The starting design is a minibinder of 70 residues, aimed at the eukaryotic large ribosomal subunit protein uL6, a component of the ribosome's large subunit.

Target sequence: MIKGVTKGFQYKMRAVYAHFPINCVINPEGTQVEIRNFLGEKYIRKVEMAEGVKISTSTKQKDELILEGNDLEAVSQSAASVQQSTTVKKKDIRKFLDGIYVSEKTTVIQED

Starting design: SSFLRILAYLYRQLVRYLEEAESPEELREIIEAAYDFYRNVRRRGSEREVRRWRRYFRDLVRIFRRRMRQ

Its first two helices do most of the work. On helix 1, I6, Y9 and L10 lie along the target strand that holds Y101 and S103, while L14 and Y17 reach the loop containing K90, I93, F96 and L97. On helix 2, I30 meets the target's I93, F37 sits between V16 and L97, and N40 and R44 reach the target's Y17. The structures and the effects on binding all come from a structure prediction model, with no experiment behind them.

## Round 1: positions 6 and 9

Would the variant with I to Y at position 6 and Y to E at position 9 hurt the binder's grip on the target? In the starting design, the first incumbent, I6 touches the target's R14, Y101 and S103, and Y9 lies against Y101.

Yes, it is predicted to weaken binding, so the incumbent stays. The model finds no clear placement for either new side chain. One likely factor is that E9 puts a charge where an aromatic ring met Y101, though the two mutations aren't separated.

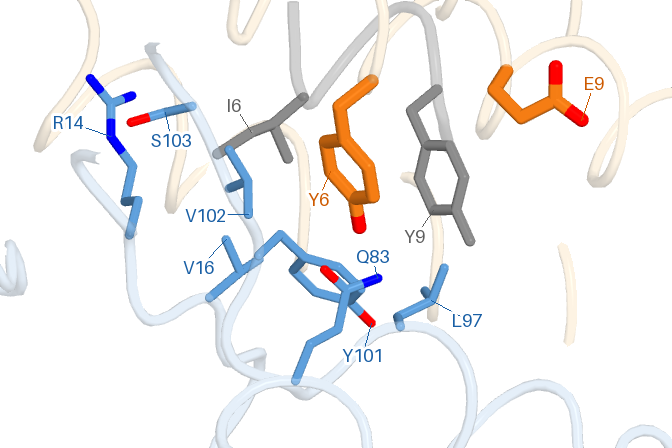
Mutations I6Y and Y9E near target residues R14, Y101 and S103, with the old side chains in gray, the new ones in orange and the target's residues in blue. Each close-up shows one of several predicted models, with close polar atoms joined by dashes; a bond that most other predictions lack is treated as absent in the text.

## Round 2: positions 9, 17 and 36

quick q: do Y to F at position 9, Y to K at position 17 and D to L at position 36 make the binder bind the target better? Y9 lies against the target's Y101, binder Y17 touches K90, I93 and F96, and D36 only grazes H19.

No, predicted binding stays about the same, and the incumbent stays. F9 keeps Y101, K17 keeps only I93, and L36 grazes A18. The ring at position 9 probably matters more to this contact than its hydroxyl, since the contact survives without it.

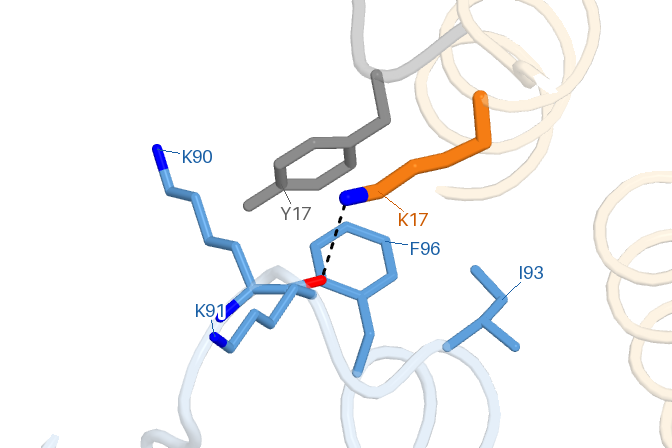
Mutation Y17K near target residues K90, I93 and F96.

## Round 3: positions 2, 13 and 33

thinking about S to G at position 2, Q to R at position 13 and A to G at position 33 for the binder. worth it? S2 rests on the target's S103, Q13 grazes F96, and A33 lightly touches I93 and L97.

Probably, yes. A gain in binding is predicted, and all three mutations carry forward into a new incumbent. R13 hydrogen-bonds to the backbone of F96 and to Y101, while G2 and G33 touch the target only lightly. Binder R44 also gains a hydrogen bond to the target's Y17. The new polar contacts of R13 are a plausible reason, but the three mutations came together.

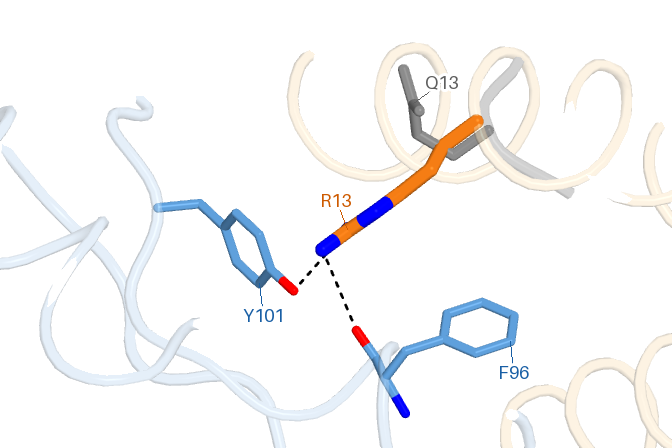
Mutation Q13R near target residues F96 and Y101.

## Round 4: positions 10 and 26

Would the variant with L to K at position 10 and E to Q at position 26 hurt the binder's grip on the target? L10 sits against the target's L97 and Y101, and E26 against I93.

Yes, it is predicted to bind worse, and the incumbent stays. Neither new side chain settles into a clear position. K10 brings a positive charge to a greasy contact, which probably costs something, though E26Q may contribute.

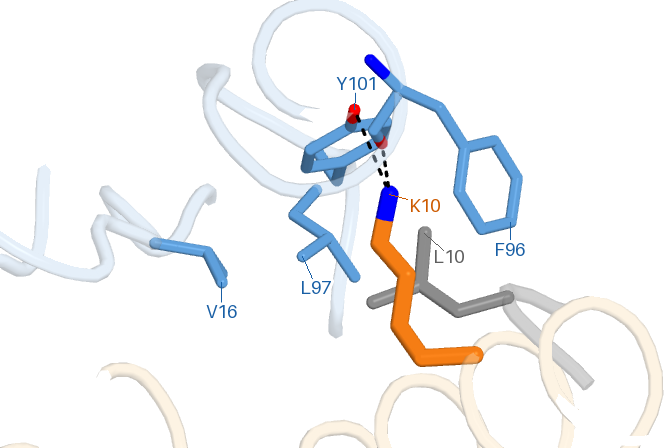
Mutation L10K near target residues L97 and Y101.

## Round 5: positions 3, 5 and 29

quick q: do F to L at position 3, R to Y at position 5 and E to D at position 29 make the binder bind the target better? F3 lies against the target's R14, R5 lightly touches S103 and K105, and E29 lightly touches I93 and R94.

No, binding is predicted to stay about the same, so nothing carries forward. Y5 gains contact with V102 and S103, and D29 forms a salt bridge with R94. Against that, L3 merely brushes R14, and R13 loses its hydrogen bond to Y101. Gains and losses may offset each other.

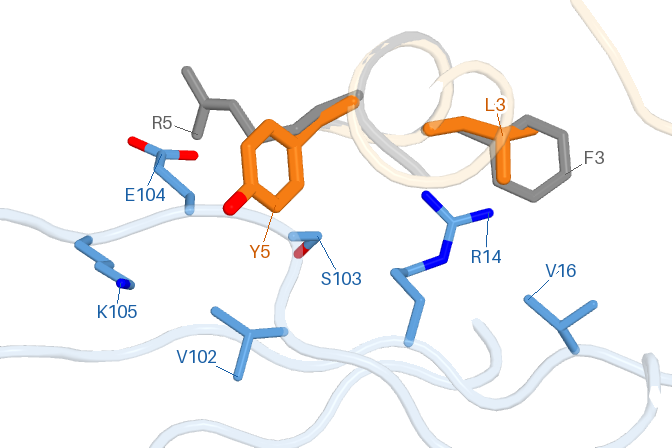
Mutations R5Y and F3L near target residues R14, V102, S103 and K105.

## Round 6: positions 37 and 45

thinking about F to M at position 37 and G to E at position 45 for the binder. worth it? F37 fits against the target's V16 and L97, while G45 has no steady contact.

Probably, yes. Binding is predicted to improve, and both mutations join the incumbent. M37 keeps V16 and L97, and E45 forms a salt bridge with the target's R14. That pairing of opposite charges is a likely help, even though binder R44 now sits near R14 with the same charge and L10 loses L97.

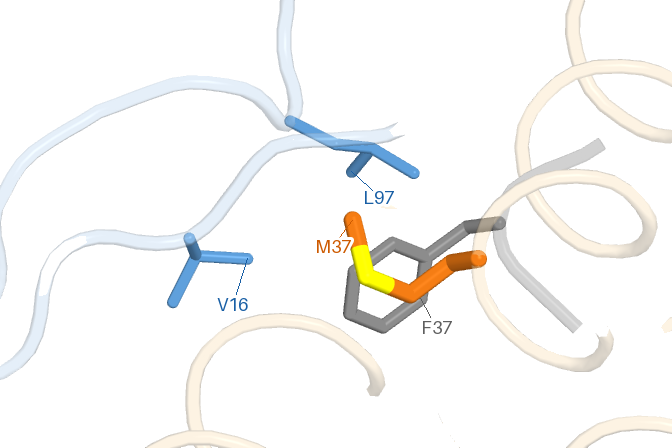
Mutation F37M near target residues V16 and L97.

## Round 7: positions 3, 13 and 33

Would the variant with F to Y at position 3, R to W at position 13 and G to D at position 33 hurt the binder's grip on the target? F3 rests on the target's R14, R13 hydrogen-bonds to the backbone of F96, and G33 grazes L97.

Yes, weaker binding is predicted, and the incumbent stays. Y3 still meets R14, W13 sits against L97, and D33 touches A18. Yet the hydrogen bond from R13 is gone, a plausible cost, and M37 loses V16.

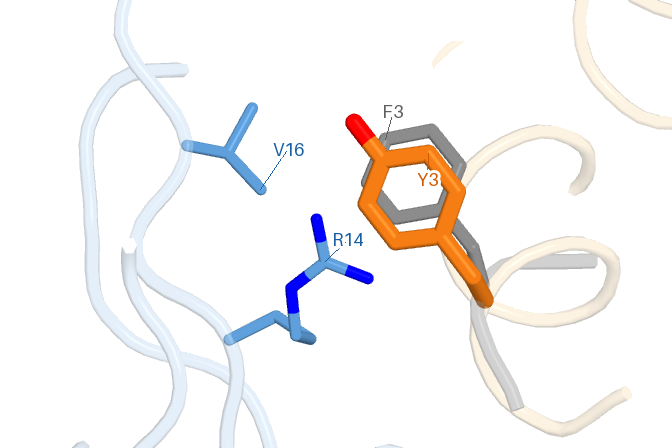
Mutation F3Y near target residues R14 and V16.

## Round 8: positions 30 and 48

quick q: do I to L at position 30 and R to E at position 48 make the binder bind the target better? In the incumbent, neither I30 nor R48 holds a steady contact with the target.

No, predicted binding stays about the same, and the incumbent stays. L30 now reaches the target's I93 and F96, and E48 still touches nothing steadily. The contacts don't explain why the extra greasy contact brings no gain.

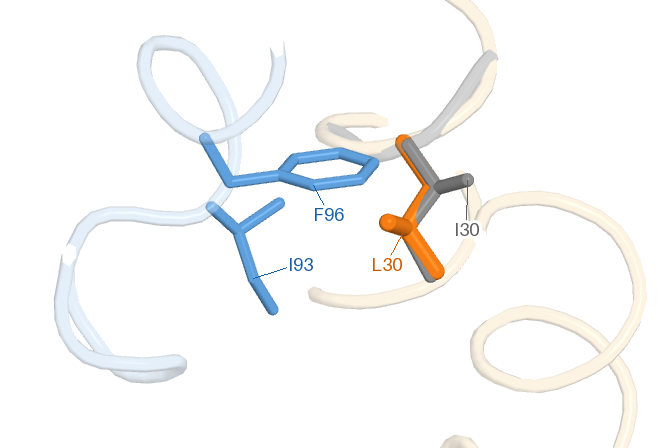
Mutation I30L near target residues I93 and F96.

## Round 9: positions 13 and 34

thinking about R to E at position 13 and A to Q at position 34 for the binder. worth it? R13 hydrogen-bonds to the backbone of the target's F96, and A34 grazes L97.

Probably not; binding is predicted to fall, and the incumbent stays. E13 finds no steady contact, while Q34 still only grazes L97. Losing the hydrogen bond at position 13 is the likelier cause.

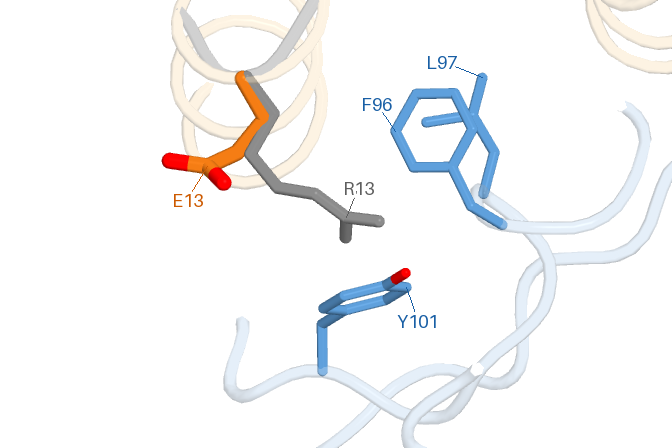
Mutation R13E near target residues F96, L97 and Y101.

## Round 10: positions 10, 13 and 30

Would the variant with L to V at position 10, R to M at position 13 and I to W at position 30 hurt the binder's grip on the target? L10 lies against the target's Y101, R13 hydrogen-bonds to the backbone of F96, and I30 has no steady contact.

Yes, and badly: a large loss of binding is predicted, so the incumbent stays. None of the three new side chains has a clear placement. M13 can't replace the hydrogen bond of R13, which may be part of the cost, but the shares can't be divided.

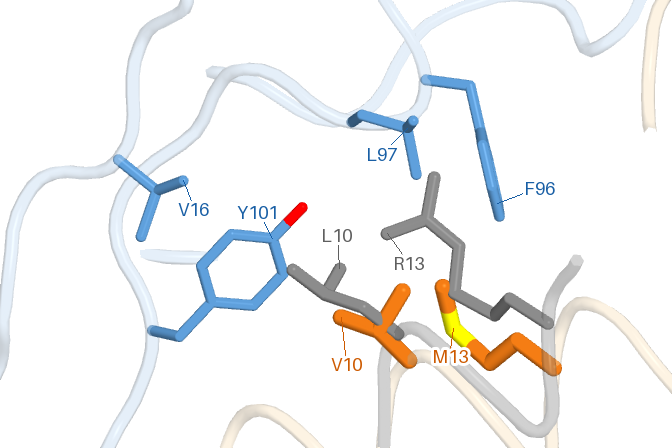
Mutations R13M and L10V near target residues F96, L97 and Y101.

## Round 11: positions 2, 9 and 13

quick q: do G to S at position 2, Y to F at position 9 and R to K at position 13 make the binder bind the target better? G2 grazes the target's S103, Y9 rests on Y101, and R13 hydrogen-bonds to the backbone of F96.

No, it is predicted to bind worse, and the incumbent stays. Surprisingly, the contacts look sound: S2 sits against S103, F9 keeps Y101, and K13 keeps the hydrogen bond while also lying against F96. They don't account for the loss.

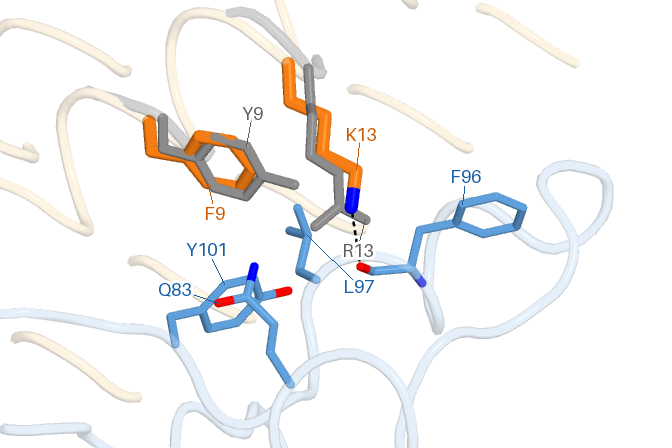
Mutations R13K and Y9F near target residues F96 and Y101.

## Round 12: positions 2 and 5

thinking about G to S at position 2 and R to I at position 5 for the binder. worth it? G2 grazes the target's S103, and R5 hydrogen-bonds to the backbone of V102, with the like charge of K105 nearby.

Probably not; a drop in binding is predicted, and the incumbent stays. S2 gains firmer contact with S103, but I5 only brushes that residue. I5 can't make the side-chain hydrogen bond of R5, which probably outweighs any relief from K105.

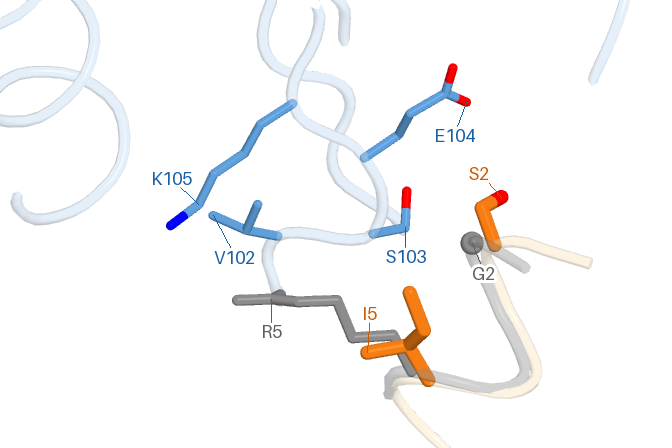
Mutations R5I and G2S near target residues V102, S103 and K105.

## Round 13: positions 13 and 45

Would the variant with R to F at position 13 and E to Y at position 45 hurt the binder's grip on the target? R13 hydrogen-bonds to the backbone of the target's F96, and E45 forms a salt bridge with R14.

Yes, a large loss is predicted, and the incumbent stays. F13 has no steady contact, and Y45 only skims R14 and A15. Two polar links vanish together, a likely reason for the size of the drop.

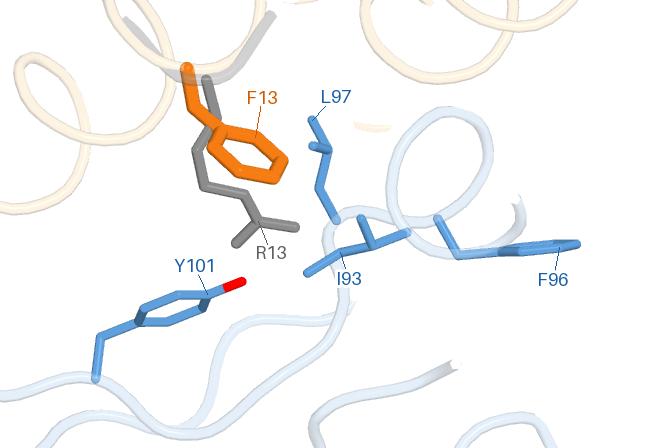
Mutation R13F near target residues F96, L97 and Y101.

## Round 14: positions 2 and 17

quick q: do G to S at position 2 and Y to F at position 17 make the binder bind the target better? G2 lightly touches the target's S103, and binder Y17 has no steady contact in the incumbent.

No, predicted binding gets worse, and the incumbent stays. S2 still touches S103 only lightly, while F17 now lies against F96. The contacts offer no reason for the loss.

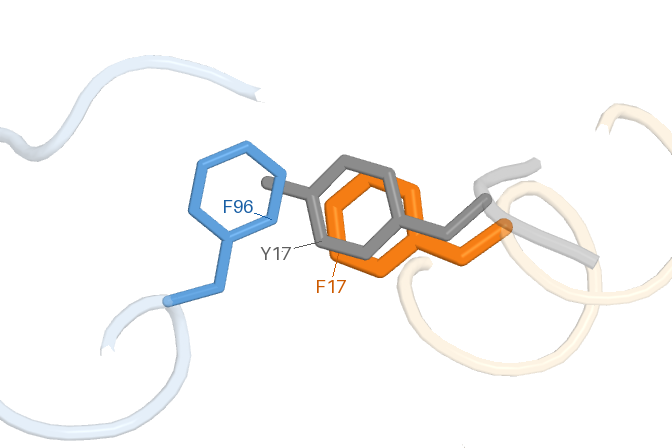
Mutation Y17F near target residue F96.

## Round 15: positions 9, 14 and 30

thinking about Y to F at position 9, L to A at position 14 and I to L at position 30 for the binder. worth it? Y9 rests on the target's Y101, L14 on L97, and I30 on nothing steady.

Probably, yes. A large gain in binding is predicted, and all three mutations carry forward. F9 keeps Y101, A14 meets F96, and L30 reaches I93 and F96. L10 regains L97, and R13 now lies against F96. The smaller A14 may leave neighbors more room around F96 and L97, but the gain belongs to the set.

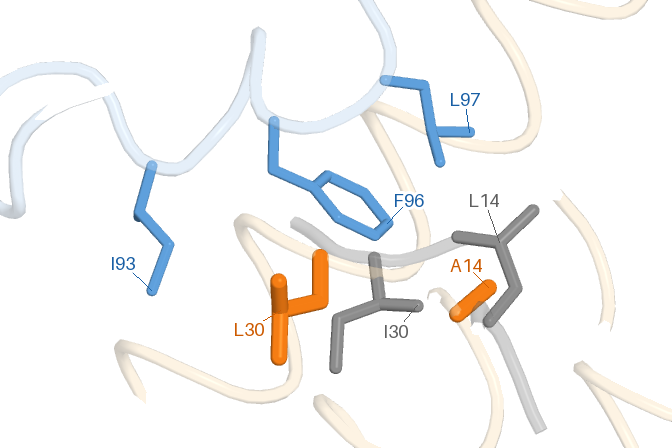
Mutations I30L and L14A near target residues I93, F96 and L97.

## Round 16: positions 29 and 40

Would the variant with E to L at position 29 and N to A at position 40 hurt the binder's grip on the target? E29 lies against the target's I93 and R94. N40 hydrogen-bonds to the backbone of the target's Y17 and touches A18.

No, it is predicted to improve it, and both mutations join the incumbent. L29 keeps I93 and R94, while A40 only grazes Y17 and A18. Binder R44 picks up a hydrogen bond to the backbone of the target's Y17, which may make up for the one lost with N40.

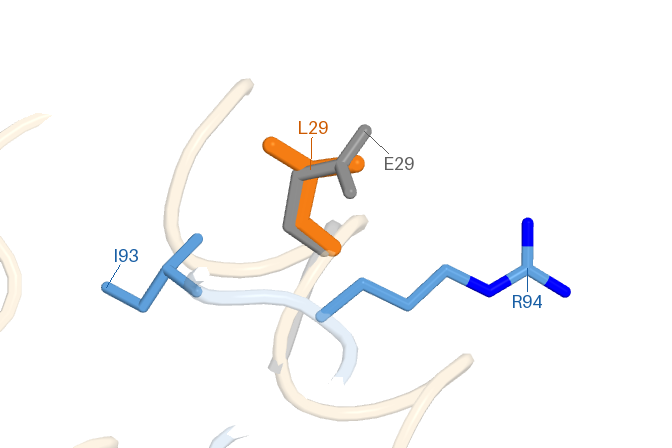
Mutation E29L near target residues I93 and R94.

## Round 17: positions 14, 32 and 40

quick q: do A to R at position 14, E to L at position 32 and A to G at position 40 make the binder bind the target better? A14 meets the target's F96, E32 forms a salt bridge with R94, and A40 grazes the target's Y17 and A18.

No, it is predicted to bind far worse, and the incumbent stays. The new R at binder position 14 hydrogen-bonds to the backbone of R94 and touches L97, but L32 has no steady contact and G40 only grazes the target. R13 also loses its hold on F96 and L97. Losing the negative charge of E32 opposite R94 is one likely cost.

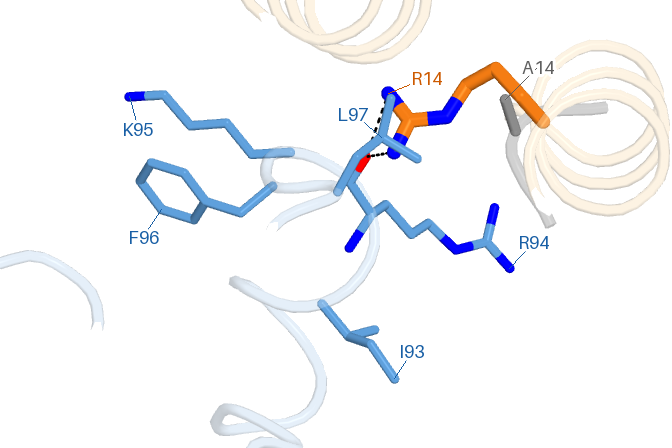
Mutation A14R near target residues R94, F96 and L97.

## What this target wants

The best design overall is the incumbent formed in round 16, predicted to bind far better than the start.

Final design: SGFLRILAFLYRRAVRYLEEAESPEELRLLIEGAYDMYRAVRRRESEREVRRWRRYFRDLVRIFRRRMRQ

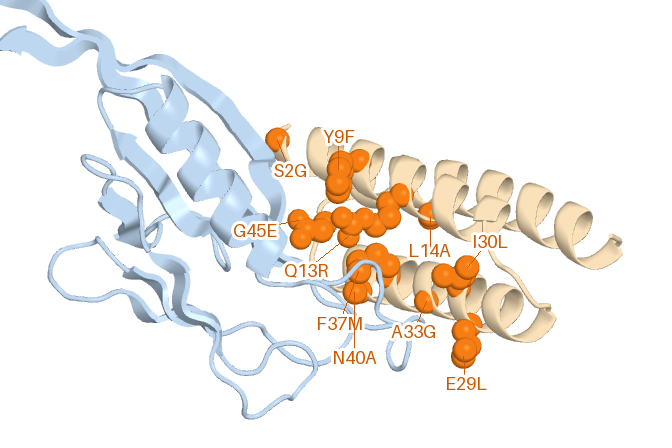
The whole final complex, with the target in pale blue, the binder in pale orange and the side chains that differ from the start as orange spheres.

The predictions favor a greasy face on helix 1. I6, F9 and L10 cover the target's Y101, with L10 also reaching L97. Position 9 accepts Y or F, while the variants with E9, or with K or V at position 10, all lose. Position 14 does well small, as A, within a winning set.

Position 13 favors R, which in the final model reaches F96, L97 and Y101. Variants with W, E, M, K or F there all fall, always alongside other mutations. Even K, which keeps the hydrogen bond, comes with a loss, so a positive charge alone may not be enough. At position 5, R reaches the backbone of V102; Y holds level in its set, while I comes with a loss.

On helix 2, L29 and L30 cover I93, M37 fills the space by V16 and L97, and R44 holds the target's Y17. The target's positive charges call for acidic partners: E32 and D36 for R94, E26 for K90, and E45 for R14.

The predictions advise against putting charge into the greasy contact at position 10, or giving up the acids facing R94 and R14. Position 2 leans toward G, since every return to S comes with a loss, but never alone and with no clear reason in the contacts. New contacts are also a weak guide by themselves: several variants gain them and are still predicted to bind no better.